A nanobody against a MafI family immunity protein

The site on this MafI family immunity protein, from an unclassified Pseudomonas, posed a problem of mixed chemistry. Its helices and loops placed many carboxylates among small alanines and the rings of tyrosines and histidines. Water solvates carboxylates well, so a binder covering such a surface had to compensate for the water it displaced while fitting the uneven ground between the charges.

Target sequence: MHHRNKDLRADFIEVLDEVSTLMSMAYEQLGPVPEDHALAQAGLENGREAVLDYVDHNEASLAFEHLLYMIDEPPLVISKKCRVVLARIATTLEMPFNE

Starting nanobody: QVQLVESGGGPVEAGGSLRLSCAASGRTSIILAMAWFRQAPGKEREFLSVLRGVRGTVSIADSVKGRFTMSRDPAKITVYLQMNGLKPEDTAVYYCAAARRPRGRYYIEPEDFDDWGQGTQVTVSS

Backbone model:
């Protein structure tokens, strides 16, 4: 499983690179964040750190759930390439993903 | 996994002020929110305030709004509760809590928090 863990982490990083860029852009565009706005939710702006911490602690299922949360809540519009990598992560983890 | 240590409690005269601190350690990268609760003898835990996200969005319970404020040290995972105009009914054990999983937009129920400190006693004399 050593190669699978390295490949899995790389897949998470590939998705996080796009997601983090889109997230940063969303916060910059909004400016001050109203208390009841979707972007006031925790774990969005700095979610990359949390996702990688989960991956690095052998909690990849939680990492995937958090990553989907980051994508769905703003929401973010991710590329087709990114969606393919997400589907690969889901398959590796035996978790549902149908987008 | 996440350890929380409260400090700053103690006796105080009515009308006085206290500043509580809560320092987080361990796997702090997965902390999504930190909150203050209190529990007076014979009562259930009462939500006081929560701080969320990197920008430090704060929500404060109506019962203490205007008297209590919550803040964070931007350099460390440490949150503070500034309590002004203290009254005897503020006498309670004050708890710090941390959430590690998304719970929607608000974290106000004890069930929303995964880690708890042991509490610090605040006693307000009349």
């Amino acid at each position: 499983m050593h190669h699978r863990n390295k490949d899995l982490r790389a897949d998470f990083i590939e998705v996080l690179d796009e997601v983090s860029t889109l997230m940063s852009m969303a916060y910059e565009q909004l400016g001050p964040v109203p208390e009841d706005h979707a972007l006031a939710q925790a774990g969005l702006e700095n979610g990359r750190e949390a996702v990688l911490d989960y991956v690095d602690h052998n909690e990849a299922s939680l990492a995937f759930e958090h990553l989907l949360y980051m994508i769905d809540e703003p929401p973010l519009v991710i590329s087709k390439k990114c969606r393919v990598v997400l589907a690969r992560i889901a398959t590796t983890l035996e978790m549902p993903f149908n987008e | 996994q996440v350890q929380l240590v409260e400090s700053g409690g103690g006796p105080v005269e009515a009308g006085g002020s206290l500043r509580l601190s809560c320092a987080a350690s361990g796997r702090t990268s997965i902390i999504l929110a930190m909150a203050w609760f209190r529990q007076a003898p014979g009562k259930e835990r009462e939500f006081l305030s929560v701080l969320r996200g990197v920008r430090g969005t704060v929500s404060i319970a109506d019962s203490v709004k205007g008297r209590f404020t919550m803040s964070r040290d931007p350099a460390k995972i440490t949150v503070y509760l500034q309590m002004n105009g203290l009254k005897p009914e503020d006498t309670a054990v004050y708890y710090c809590a941390a959430a590690r999983r998304p719970r929607g937009r608000y974290y106000i129920e004890p069930e929303d928090f995964d880690d708890w400190g042991q509490g610090t006693q605040v006693t307000v004399s009349s």

All structures, and all judgments of stronger or weaker binding, were computed rather than measured. Residues were numbered sequentially along each chain, with no antibody numbering scheme. Each candidate was made from, and compared with, the best design so far, called the reference.

1. The first candidate put methionine in place of the nanobody's Ile30 in CDR1, with leucine in place of Arg52 and methionine in place of Gly53 in CDR2. Ile30 had rested against the target's Ala50, Asp53 and Tyr54, while the other two only grazed the surface around Ala42. The result was a large predicted loss. No reliable bound arrangement emerged, and the damage could not be assigned to any one mutation.

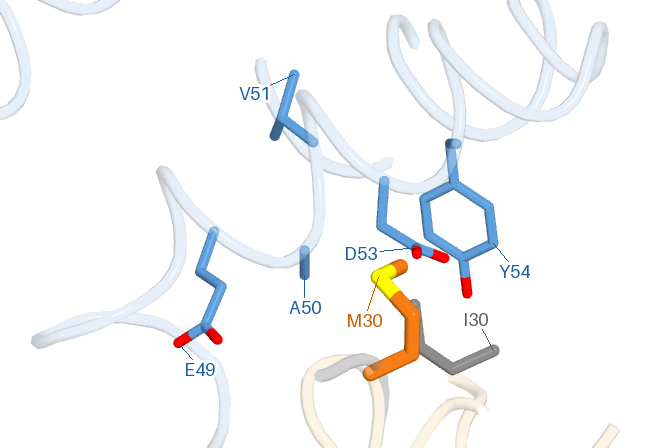
Methionine in place of Ile30, overlaid on the earlier pose near target Ala50, Asp53 and Tyr54, with the old side chain gray, the new one orange and target residues blue. The close-ups each come from a single predicted structure, whose polar contacts are dashed; the discussion ignores those that don't recur across predictions.

2. Tyrosine was tried in place of Arg27, a CDR1 residue that formed salt bridges with the target's Asp53 and Glu59 and leaned on His57. Predicted affinity fell. The candidate could not be placed with confidence, but a neutral ring presumably could not replace a cation shared between two carboxylates.

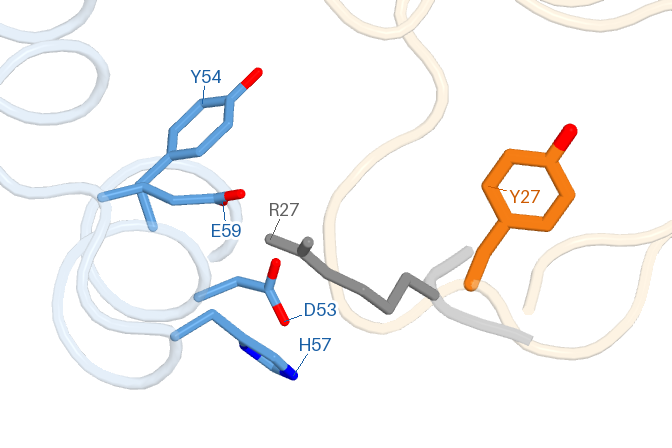
Tyrosine in place of Arg27, overlaid on the earlier pose near target Asp53, His57 and Glu59.

3. Glycine in place of Arg27 removed the side chain that met the target's Asp53, His57 and Glu59. This was predicted to be harmful. The binding geometry was again uncertain, and the missing salt bridges offered the simplest explanation.

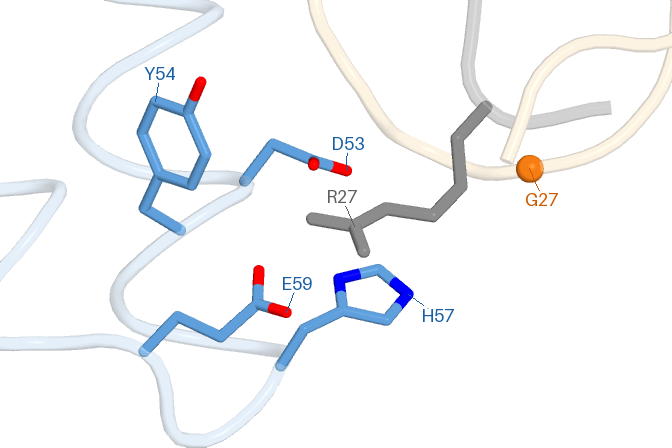
Glycine in place of Arg27, overlaid on the earlier pose near target Asp53, His57 and Glu59.

4. Lysine in place of Arg27 offered a different cation to the target's Asp53 and Glu59. Predicted affinity fell steeply, and the starting design remained the reference. No dependable complex was obtained. Charge alone apparently did not suffice, and the three replacements together suggested a need for arginine's broad guanidinium group, which can donate hydrogen bonds in several directions. Why lysine fared worst was unclear.

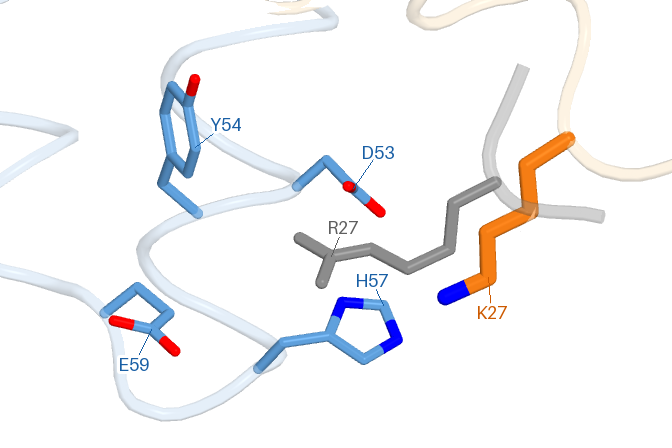
Lysine in place of Arg27, with target Asp53, Tyr54, His57 and Glu59.

5. Phenylalanine went in place of Leu32, which lay in CDR1 against the target's His66. The mutation was predicted to be harmless but no improvement, and it was not kept. The ring reached target Ala42, Gly43 and Ala50 as well as His66, so a wider footprint did not by itself strengthen modelled binding.

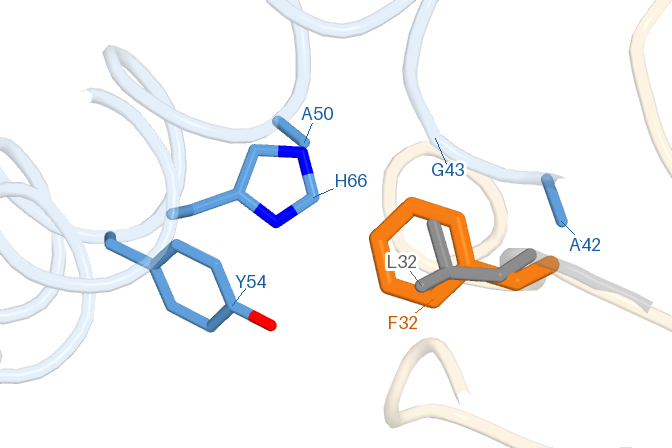
Phenylalanine in place of Leu32, with target Ala42, Gly43, Ala50 and His66.

6. Two CDR2 mutations came together, threonine in place of Val58 and arginine in place of Ser59. Both original residues had only brushed the target's Glu35. A large predicted gain made this candidate the reference. Thr58 stayed marginal, whereas Arg59 settled against Glu35. Elsewhere, the nanobody's Arg27 closed onto target Asp53, Arg52 met Ala42, and Val54 gained a backbone hydrogen bond to Glu45, although Ser29 lost its hydrogen bond to Asp53. A long cation reaching a carboxylate was the likeliest cause, but the two mutations were not separated here.

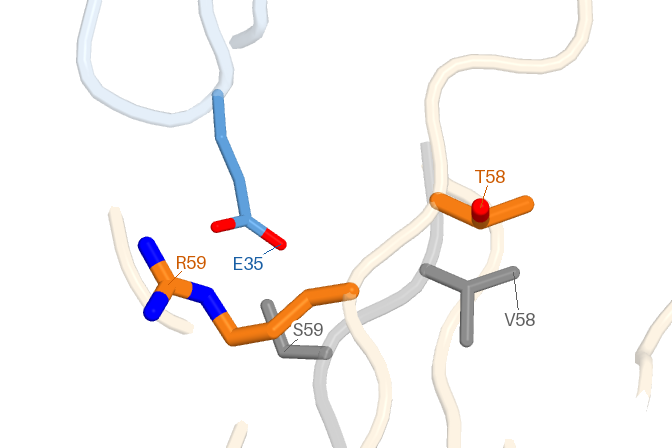
Arginine in place of Ser59 and threonine in place of Val58, with target Glu35.

7. Valine was put in place of Pro102, a CDR3 residue seated against the target's His66 and Tyr69. A predicted loss followed. Valine retained only Tyr69, and the nanobody's Leu32 lost contact with target Ala42. Proline's compact ring probably suited the two aromatic side chains, and its restricted backbone may have steadied the loop.

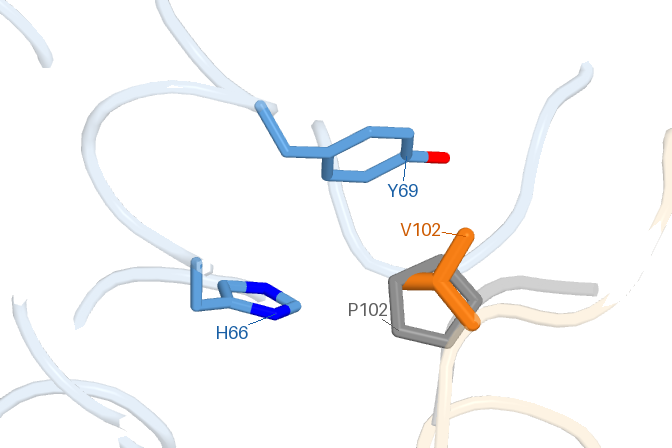
Valine in place of Pro102, with target His66 and Tyr69.

8. Alanine in place of Arg100 shortened a CDR3 residue that made a backbone hydrogen bond to the target's Tyr54. Predicted affinity dropped sharply. That bond survived, so the local contact did not explain the result. Farther away, the nanobody's Arg27 and Ser29 lost their close fit against target Asp53, though Ser29 regained its hydrogen bond, and Arg52 left target Ala42. The arginine may have contributed through loop shape or longer-range attraction to the acidic surface.

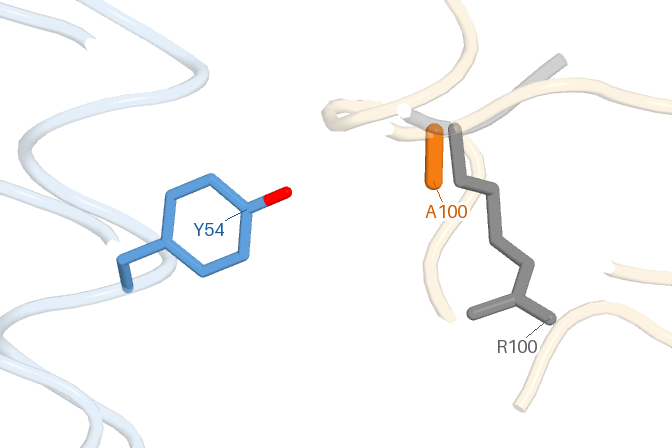
Alanine in place of Arg100, with target Tyr54.

9. This candidate combined serine in place of Arg59 with two CDR3 mutations, glycine in place of Ala99 and lysine in place of Arg105. Arg59 had lain against the target's Glu35 and Arg105 against Gln41, while Ala99 had no stable partner on the target. The set was predicted to be very harmful. Ser59 scarcely reached Glu35, Lys105 only skimmed Asp36, His37, Ala38 and Gln41, and Gly99 made no lasting contact. The fit around target Asp53 and Ala42 also loosened. Losing both arginine contacts was a plausible cause, though added flexibility from glycine could not be excluded.

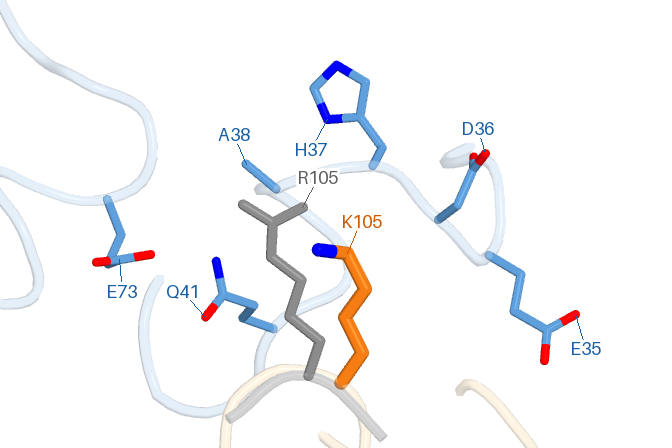
Lysine in place of Arg105, with target Asp36, His37, Ala38 and Gln41.

10. Lysine in place of Val54 and glycine in place of Thr57, both in CDR2, accompanied tyrosine in place of Phe113 in CDR3. Val54 had touched the target's Glu45 and Asn46, with a backbone hydrogen bond to the former. Thr57 had touched Ala40, and Phe113 had no consistent target contact. Predicted affinity rose, and all three mutations entered the reference. Lys54 kept only the backbone bond, neither Gly57 nor Tyr113 engaged the target steadily, and Arg100 lost its bond to target Tyr54. The contacts therefore did not account for the gain, and no single mutation could be credited.

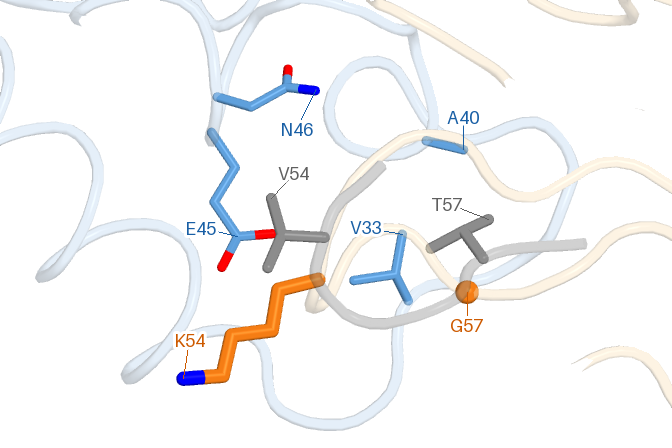
Lysine in place of Val54 and glycine in place of Thr57, with target Ala40, Glu45 and Asn46.

11. The next candidate carried proline in place of Arg27, valine in place of Arg52 and glutamate in place of Arg105. Arg27 had bridged the target's Asp53 and Glu59, while Arg52 and Arg105 had hydrogen-bonded to the backbone at Ala40 and Asp36, respectively, and rested on nearby residues. The predicted loss was large. No trustworthy placement was found. Removing three cations and adding an anion probably suited this acidic site poorly, although each mutation's share was unknown.

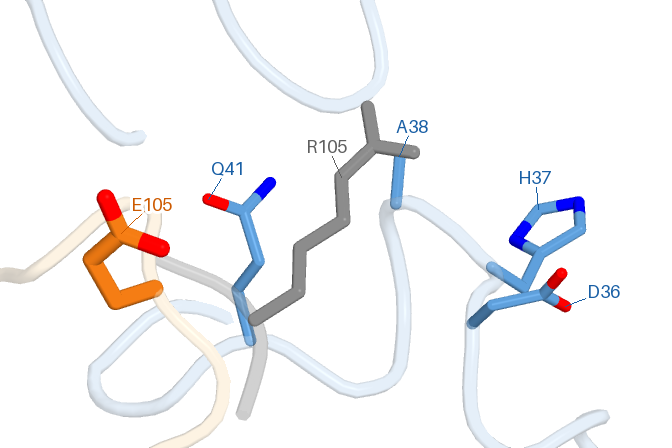
Glutamate in place of Arg105, overlaid on the earlier pose near target Asp36, His37, Ala38 and Gln41.

12. Glutamine was introduced in place of Tyr107, a CDR3 residue lying against the target's Ala42. The mutation was predicted to be helpful, and this candidate became the reference. Gln107 hardly reached Ala42, and the nanobody's Ile30 and Leu32 gave up contacts with target Ala50 and Ala42. In exchange, Arg52 gained a backbone hydrogen bond to target Asn46, and Arg59 bonded to the backbone of Glu35. Removing the ring may have let CDR2 settle into better hydrogen-bonding geometry.

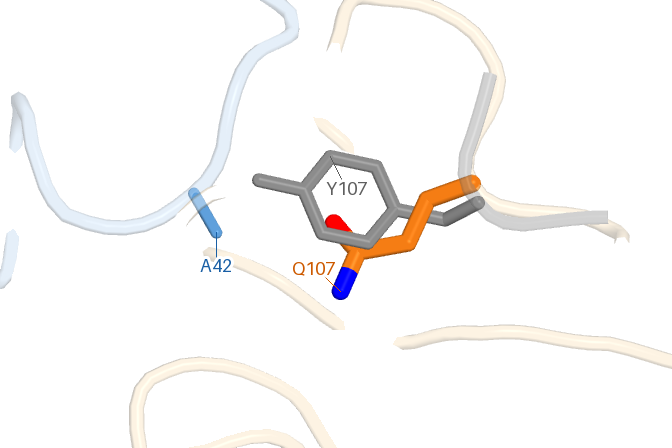
Glutamine in place of Tyr107, with target Ala42.

13. Each binding loop received a mutation: tryptophan in place of Ser29, glutamine in place of Arg55 and serine in place of Arg105. Ser29 had sat against the target's Asp53. Arg55 had paired with Glu28 and Glu45 while leaning on Tyr27, and Arg105 had covered Asp36, His37, Ala38 and Gln41. Predicted affinity fell far below that of the reference. The modelled complex was too uncertain to interpret, so crowding by tryptophan and the loss of either arginine all remained possible causes.

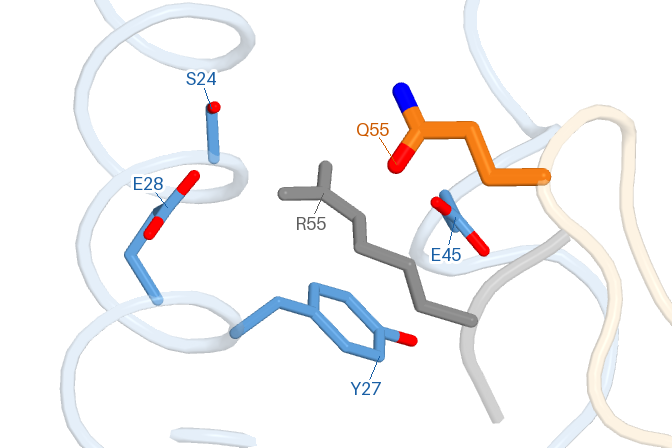
Glutamine in place of Arg55, overlaid on the earlier pose near target Tyr27, Glu28 and Glu45.

14. Asparagine in place of Arg55 was paired with histidine in place of Tyr106. The arginine had linked CDR2 to the target's Tyr27, Glu28 and Glu45, and the CDR3 tyrosine had rested on Asp36. Together the mutations gave a predicted loss. Asn55 still touched and hydrogen-bonded to Glu45, but the salt bridges and the Tyr27 contact were gone, and His106 only grazed Asp36. The hydrogen bonds from Arg52 to target Asn46 and from Arg59 to Glu35 also disappeared. A short neutral amide seemed a poor substitute for a cation spanning two acids, though histidine may have shared the blame.

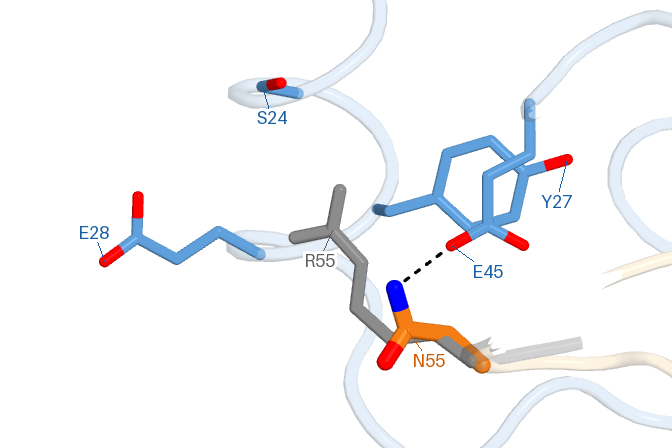
Asparagine in place of Arg55, with target Tyr27, Glu28 and Glu45.

15. Phenylalanine was tested in place of Gln107, which made only glancing contact with the target's Ala42. It was predicted to be strongly harmful. The ring pressed against Ala42, and the nanobody's Arg52 gained contact with target Ala40. However, the hydrogen bonds from Arg52 to Asn46 and from Arg59 to Glu35 were lost, as was Arg105's contact with target His37. Those two bonds were absent with either tyrosine or phenylalanine here, suggesting that an aromatic ring held CDR2 out of its preferred position.

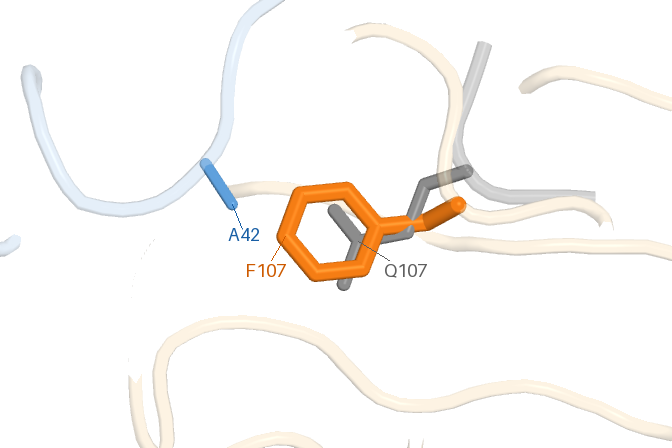
Phenylalanine in place of Gln107, with target Ala42.

16. Glutamine in place of Lys54 altered a CDR2 residue that met the target's Glu45 through a backbone hydrogen bond. Predicted affinity was essentially unchanged, and the reference stood. Gln54 preserved that bond, although Arg59 lost its hydrogen bond to the backbone of target Glu35. A positive charge at position 54 thus appeared dispensable, as might be expected of a main-chain contact.

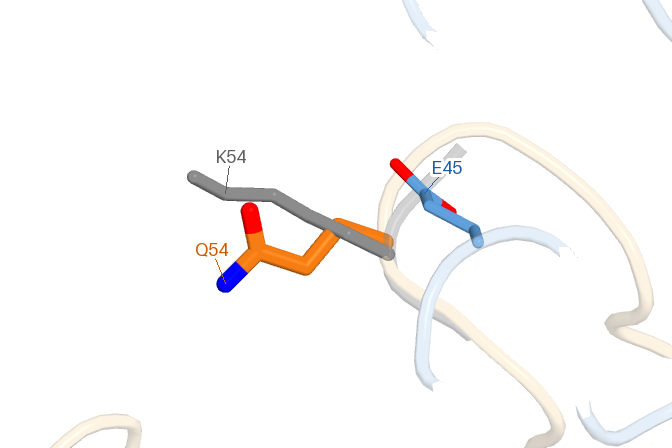
Glutamine in place of Lys54, with target Glu45.

The best design was candidate 12, which showed a large predicted gain over the start and a confidently modelled interface. It differed from the starting nanobody by carrying Lys54, Gly57, Thr58, Arg59, Gln107 and Tyr113.

Final nanobody: QVQLVESGGGPVEAGGSLRLSCAASGRTSIILAMAWFRQAPGKEREFLSVLRGKRGGTRIADSVKGRFTMSRDPAKITVYLQMNGLKPEDTAVYYCAAARRPRGRYQIEPEDYDDWGQGTQVTVSS

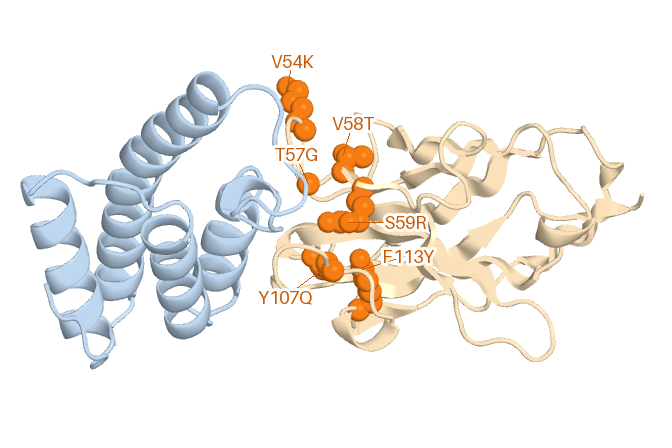
The whole final complex, with the target pale blue, the nanobody pale orange and the side chains that differ from the start as orange spheres.

The predictions favored a binder that met this acidic surface with arginines from all three loops. In the final model, the nanobody's Arg27 paired with target Asp53 and Glu59, Arg55 with Glu28 and Glu45, and Arg59 with Glu35. Arg52 and Arg105 hydrogen-bonded to the target backbone at Ala40 and Asp36. Single mutations supported keeping arginine at position 27, where even lysine was disfavored, and at position 100, where its role seemed indirect. The case for the other arginines rested on their contacts and on combined mutations.

Around these anchors, the predictions favored proline at binder position 102, against target His66 and Tyr69, and glutamine over an aromatic ring at 107. Positions 32 and 54 tolerated phenylalanine and glutamine, respectively. The changes to avoid were replacing the anchoring arginines and adding bulk merely to enlarge the contact near target Ala42, which brought no predicted benefit at position 32 and a large predicted loss at position 107.